# A nanobody against ribosome-binding factor A

The starting design is a nanobody (VHH) that sits across a helix and the neighbouring strands of its target, ribosome-binding factor A from Cytophagales.

Target sequence: MTQSKRQIKFGKQIQKDLSEIFQKDPRHFFGNSLVTVTGVEMSPDLSFAKTYLSVFPIKDAEEVFYRLDDRKSEVRKLLGNKIGKQVRIIPELAFFHDDTEERASHMDRLIDSLDIPPAEENDEDE

Starting nanobody: QVQLQESGGGLVQAGGSLRLSCAASGSLRYIQMAGWYRQAPGKQREFVAISIDDAPKYAGSVKGRFTISRDNAKNTVYLQMNSLEPEDTAVYYCNVEDWRGEYWGQGTQVTVSA

The two are predicted to dock like this:
Amino acid sequence: MTQSKRQIKFGKQIQKDLSEIFQKDPRHFFGNSLVTVTGVEMSPDLSFAKTYLSVFPIKDAEEVFYRLDDRKSEVRKLLGNKIGKQVRIIPELAFFHDDTEERASHMDRLIDSLDIPPAEENDEDE
Amino acid sequence: QVQLQESGGGLVQAGGSLRLSCAASGSLRYIQMAGWYRQAPGKQREFVAISIDDAPKYAGSVKGRFTISRDNAKNTVYLQMNSLEPEDTAVYYCNVEDWRGEYWGQGTQVTVSA
Repeated sequence: MTQSKRQIKFGKQIQKDLSEIFQKDPRHFFGNSLVTVTGVEMSPDLSFAKTYLSVFPIKDAEEVFYRLDDRKSEVRKLLGNKIGKQVRIIPELAFFHDDTEERASHMDRLIDSLDIPPAEENDEDE
Repeated sequence: QVQLQESGGGLVQAGGSLRLSCAASGSLRYIQMAGWYRQAPGKQREFVAISIDDAPKYAGSVKGRFTISRDNAKNTVYLQMNSLEPEDTAVYYCNVEDWRGEYWGQGTQVTVSA
């Protein structure tokens, strides 16, 4: 178990809020690419959000992520306008590609074959 | 393809200092997240430091003694280790994340003698 119920619930709210923000001006954030927010993972203190995005066409993904990095402060400000009365701290954002097929090409032949446990899963200090 | 190369490890006496470097090569355009982990013999790999933005986070055992930093122009991550103790002896691993995922270095040995 790597996330609490509070982290999961807030992550789903952030995913919805970010999707709504992006849908208001998708060309500004993504250019001509089709981009979907597919998930958000929160840090335990809810101060940081790993935001996962799918991108079509895949060949444009790097430029989409570069474009988003340039606009990260703007996205966070828009998120703050949307949720600022509900939370004490607006989380910092980072954006990651959710392309299971592309990510699976290398690293996850090892990971996916076993649902490889996190380092702290039942791994006591021995 | 991205490769990480750690350097700066070695043997140092207790109370001494070392500066680890982690240089990223290949197709890496920028670093979203960077961190240092370590693994002592017979122990599991443990968190040391992480840099996401201007607010780095540290494991309690190294807070105040270690400083993570990075030079985005060189795609290089640093760990300044001061007031080293024998308990800091471990292989230190660099971890870097960009929009594609995470990358790990092969590790650099740090040995702190009494």

Every structure and binding outcome here comes from prediction, and none has been measured. Residues are numbered sequentially along each chain, without an antibody numbering scheme.

In the binder's CDR1, R29 and Y30 lie against Y66 on the target's helix, while the binder's Q32 and M33 rest on the strands around target F96. From CDR2, I52 touches target F48, D53 lies near target E92, and K57 pairs with target D45. CDR3 places W99 between helix and strand, flanked by salt bridges from binder E97 to target K50 and from binder R100 to target E62.

## CDR3 at the helix, and the nearby rim

The first variant carries R100L, and the modelled interface deteriorates. Leucine cannot replace arginine's salt bridge to target E62, and the nanobody is no longer placed with confidence.

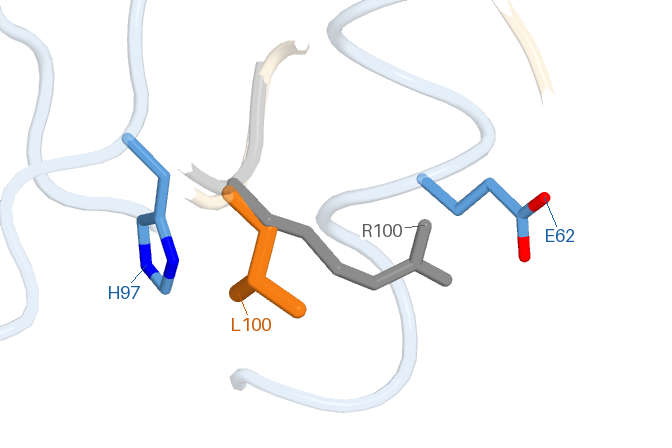
R100L beside target E62 and H97, with the old side chain in gray, the new one in orange and target residues in blue. These views use one predicted model apiece and draw its polar contacts as dashes; the text goes by what most predictions agree on, which may be fewer bonds.

Reversing the charge with R100E also makes the modelled interface deteriorate. An acid replaces the partner of target E62, and no reliable pose emerges. Since a neutral and a negative side chain both fall short, the loss of arginine's pairing is a simpler explanation than repulsion alone.

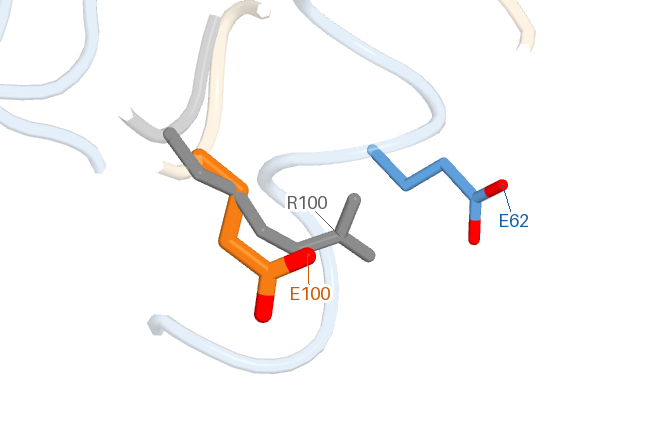
R100E with target E62.

With G101R, the modelled interface stays about the same. Neither glycine nor arginine holds a contact with the target, so the added charge appears to have no partner.

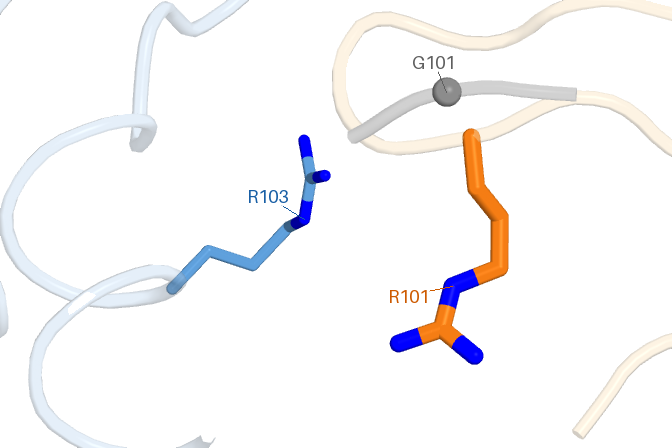
G101R with target R103.

S27E, in CDR1, likewise makes little difference to the modelled interface. Serine has no lasting contact with the target, and glutamate finds none.

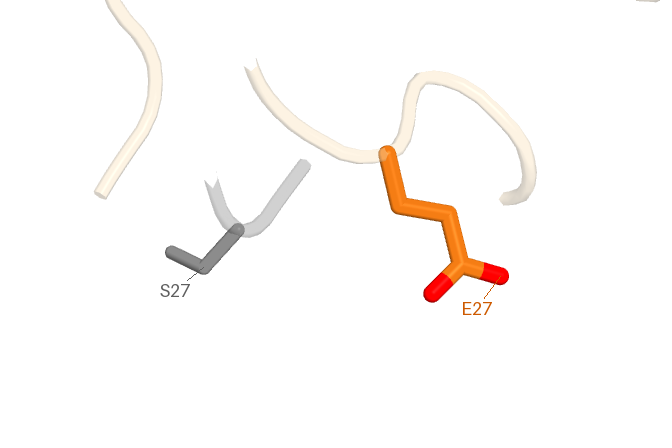
S27E, with the old binder laid onto the new pose and no target residue near enough to draw.

The modelled interface deteriorates with W99D. Tryptophan lies against target A61, E62, F65 and H97, and its backbone hydrogen-bonds to that of H97. Aspartate leaves the pose uncertain, probably because a short, charged side chain cannot cover the surface that the broad indole ring does. The starting design remains the best design so far.

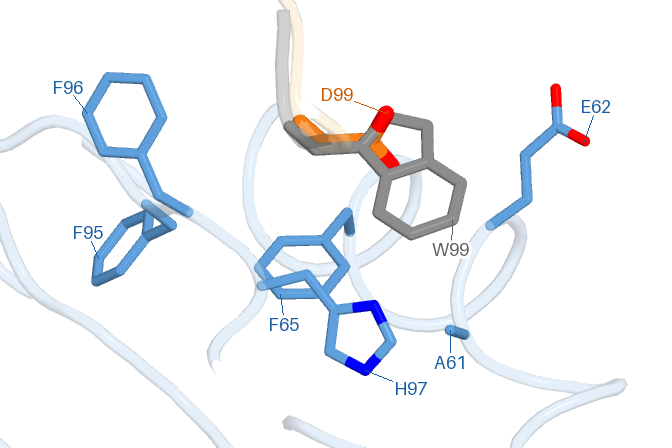
W99D laid onto the earlier design's pose, among target A61, E62, F65, F95, F96 and H97.

## CDR2 near target F48, and CDR1 along the helix

On mutation I50L, the modelled interface improves, and this variant becomes the best design so far. Neither isomer steadily touches the target, although binder Q32 gains packing against target F95. Moving the side-chain branch away from the backbone may let the loops settle differently, but direct contacts do not explain the gain.

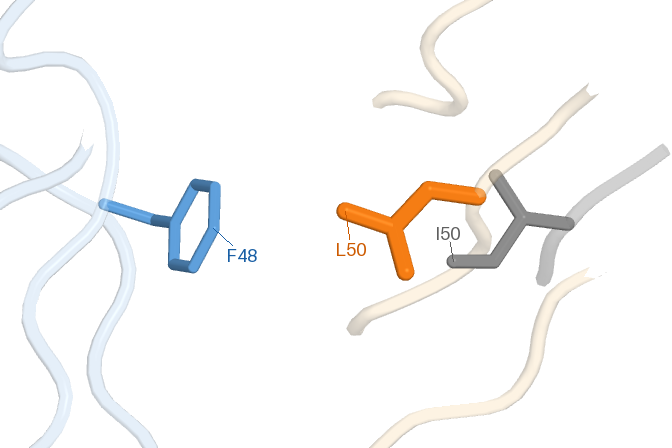
I50L near target F48.

Adding R29N to that design makes the modelled interface deteriorate sharply. Here arginine rests against target E62 and Y66 and forms salt bridges with target E62 and E63. Asparagine has neither the reach nor the charge, which may be why the variant has no dependable pose.

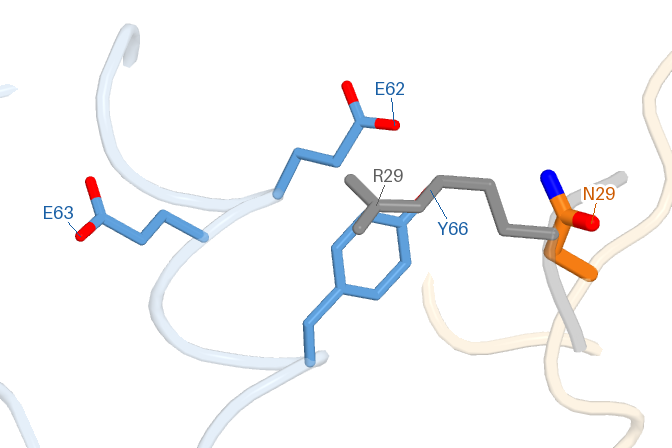
R29N with target E62, E63 and Y66.

L50F leaves the modelled interface essentially level. The ring reaches target F48, the pose shifts, and binder I52 comes against target A94. These added contacts bring no net advantage, so leucine stays.

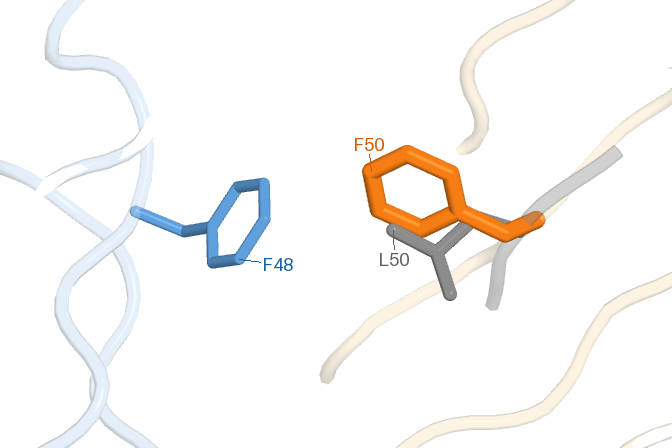
L50F beside target F48.

## The flank and tip of CDR3

The modelled interface holds steady under E102R. Glutamate has no persistent target contact, whereas arginine, in a shifted pose, touches target D115 and approaches the like charge of target K50. The new contact and the repulsion may offset each other, and the mutation is not kept.

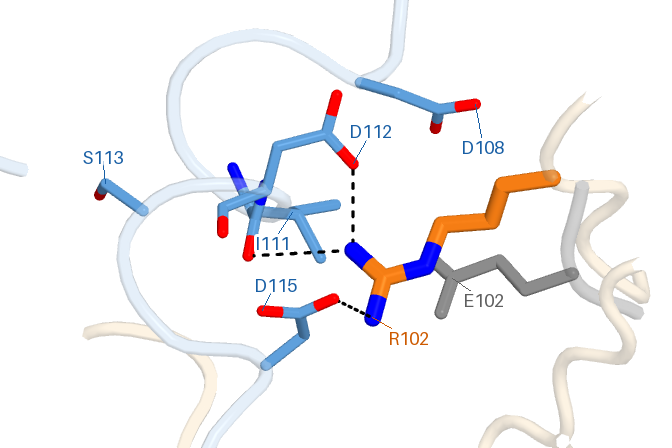
E102R with target D108, I111, D112, S113 and D115.

With W99E, the modelled interface deteriorates. Glutamate keeps the backbone hydrogen bond to target H97 and still touches target F65, but gives up the rest of tryptophan's packing. Elsewhere, binder R29 loses target E63 and Y66, and binder Q32 loses target A94, while binder D54 gains a salt bridge to target R76. Because the backbone bond survives, the result suggests that the ring's packing matters in its own right.

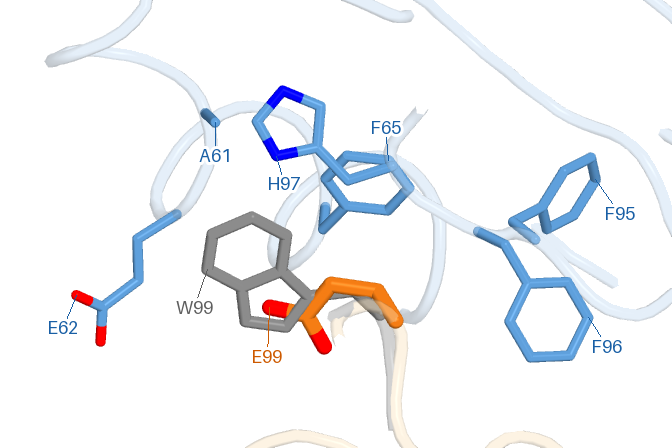
W99E among target A61, E62, F65, F95, F96 and H97.

## Where the helix meets the strands

I31V improves the modelled interface and joins I50L in the best design so far. Neither side chain makes a steady target contact. Next door, however, binder Q32 gains a hydrogen bond to target D69, while binder R29 leaves target E62, E63 and Y66 and pairs with target D70. The smaller residue may act indirectly, by adjusting how CDR1 presents its neighbours.

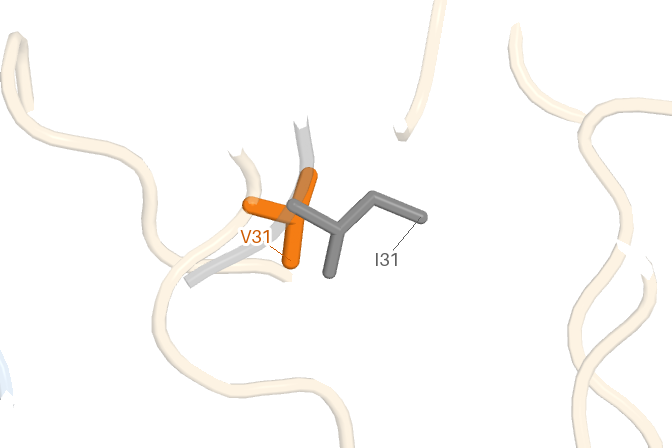
I31V, with no target residue close enough to show.

Q32R causes the modelled interface to deteriorate severely. Glutamine hydrogen-bonds to target D69, K72 and the backbone of F95, while lying against target A94, F95 and F96. With arginine, the nanobody cannot be placed reliably. An amide both donates and accepts hydrogen bonds, whereas the larger arginine side chain only donates, a likely mismatch for this mixed site.

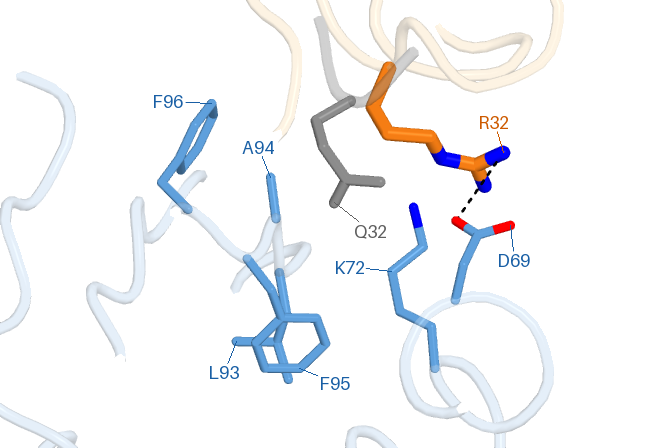
Q32R among target D69, K72, L93, A94, F95 and F96.

The modelled interface also deteriorates greatly with Q32K. No convincing pose replaces glutamine's network. Lysine is slimmer than arginine, but it too cannot accept a hydrogen bond and would bring positive charge near target K72. The nearby acid, target D69, is apparently not enough to make either base fit.

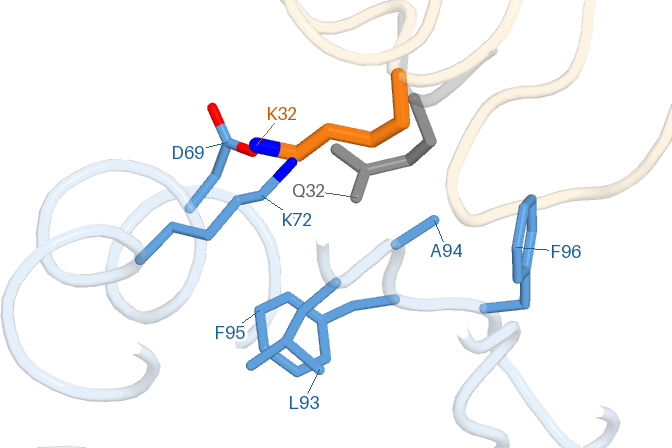
Q32K laid onto the earlier design's pose, with target D69, K72 and L93 to F96.

Under R29Y, the modelled interface deteriorates markedly. Arginine's salt bridge to target D70 is gone, and tyrosine only grazes target E62. Binder Y30 gains contact with target F65, but binder R100 loses its bridge to target E62. Taken with the asparagine variant, this suggests that the acidic helix favors a long, positive side chain here, even though its partner varies.

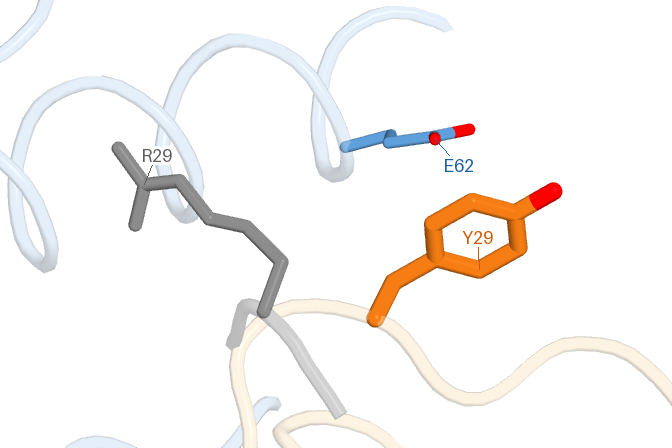
R29Y near target E62, with the old binder laid onto the new pose.

Y30F produces no appreciable change in the modelled interface. Tyrosine lies against target Y66 and D69, and phenylalanine keeps these while adding target E62 and F65. Binder R29 gains a salt bridge to target E62 as binder R100 loses its own, and binder K57 pairs with target D45. The hydroxyl seems dispensable, but removing it brings no benefit, so tyrosine is retained.

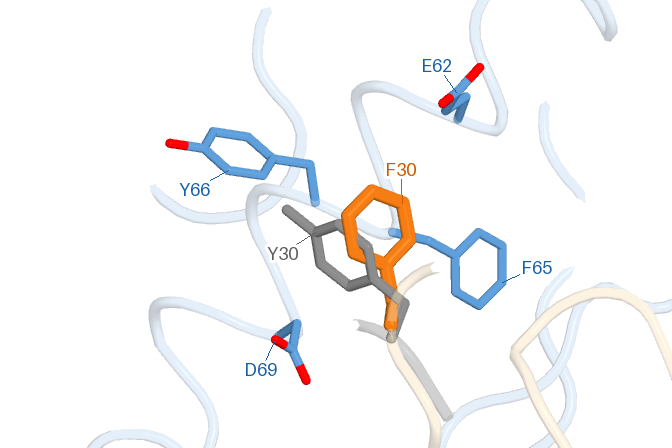
Y30F with target E62, F65, Y66 and D69, the old binder laid onto the new pose.

With W99K, the modelled interface deteriorates steeply. Tryptophan's fit against target A61, E62, F65 and H97 gives way to an uncertain pose. Lysine might seem a match for target E62, yet replacements of either charge fare worse than tryptophan, pointing to a need for broad, largely nonpolar packing.

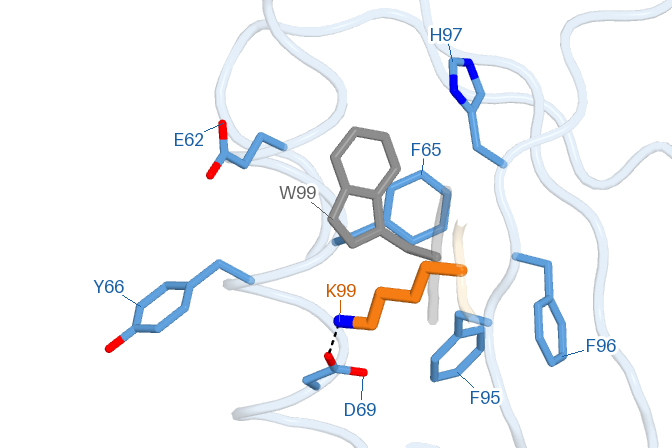
W99K among target E62, F65, Y66, D69 and F95 to H97.

## The edge and face of the sheet

The modelled interface improves with D53N, which is carried into the best design so far. Aspartate forms a salt bridge with target K72 but sits close to the like charge of target E92. Asparagine still lies against K72 and hydrogen-bonds to both of these target residues, as well as to the backbone of target L93. Relieving the repulsion and adding a donor plausibly outweigh the lost salt bridge.

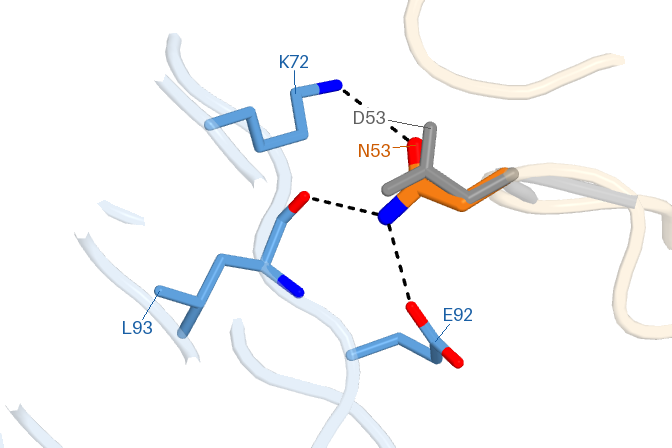
D53N with target K72, E92 and L93.

M33F makes the modelled interface deteriorate, so methionine stays. Both side chains touch target F48, K50, A94 and F96, but with phenylalanine, binder N53 loses its hydrogen bond to the backbone of target L93. The rigid ring may fit this surface less readily than flexible methionine and disturb the neighbouring loop.

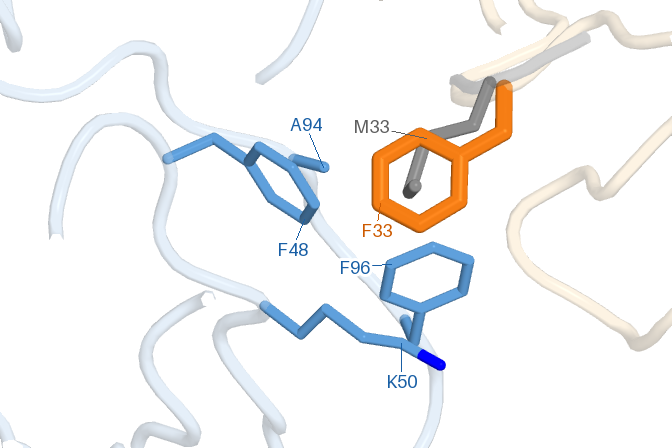
M33F against target F48, K50, A94 and F96.

## The interface as a whole

The best design overall is I31V+I50L+D53N. Its modelled interface improves greatly on that of the starting design and is predicted with confidence.

Final nanobody: QVQLQESGGGLVQAGGSLRLSCAASGSLRYVQMAGWYRQAPGKQREFVALSINDAPKYAGSVKGRFTISRDNAKNTVYLQMNSLEPEDTAVYYCNVEDWRGEYWGQGTQVTVSA

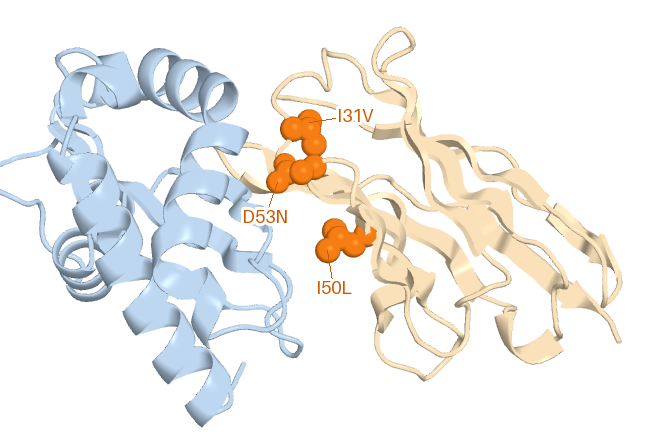
The final complex, with the target in pale blue, the binder in pale orange and the side chains changed by I31V+I50L+D53N as orange spheres.

The predictions favor a binder that spans the target's helix and sheet. Where acids, a base and backbone groups meet, around target D69, K72, E92, L93 and F95, they favor neutral amides: binder Q32 and N53. They also favor the large aromatic W99 against target F65 and H97, and the flexible M33 over target F48 and F96. Binder position 30 accepts either tyrosine or phenylalanine against target Y66.

Near the acidic helix, arginine is preferred at binder positions 29 and 100, although only R100 holds a steady salt bridge in the final model. Binder V31 and L50 appear to help mainly by shaping the loops, with L50 also touching target F48 in the final design.

The changes to avoid in the binder, on these predictions, are a positive charge at 32, either charge at 99, aspartate at 53, phenylalanine at 33, and loss of the arginine at 29 or 100. Altering charge at the peripheral positions 27, 101 and 102 brings no computed gain.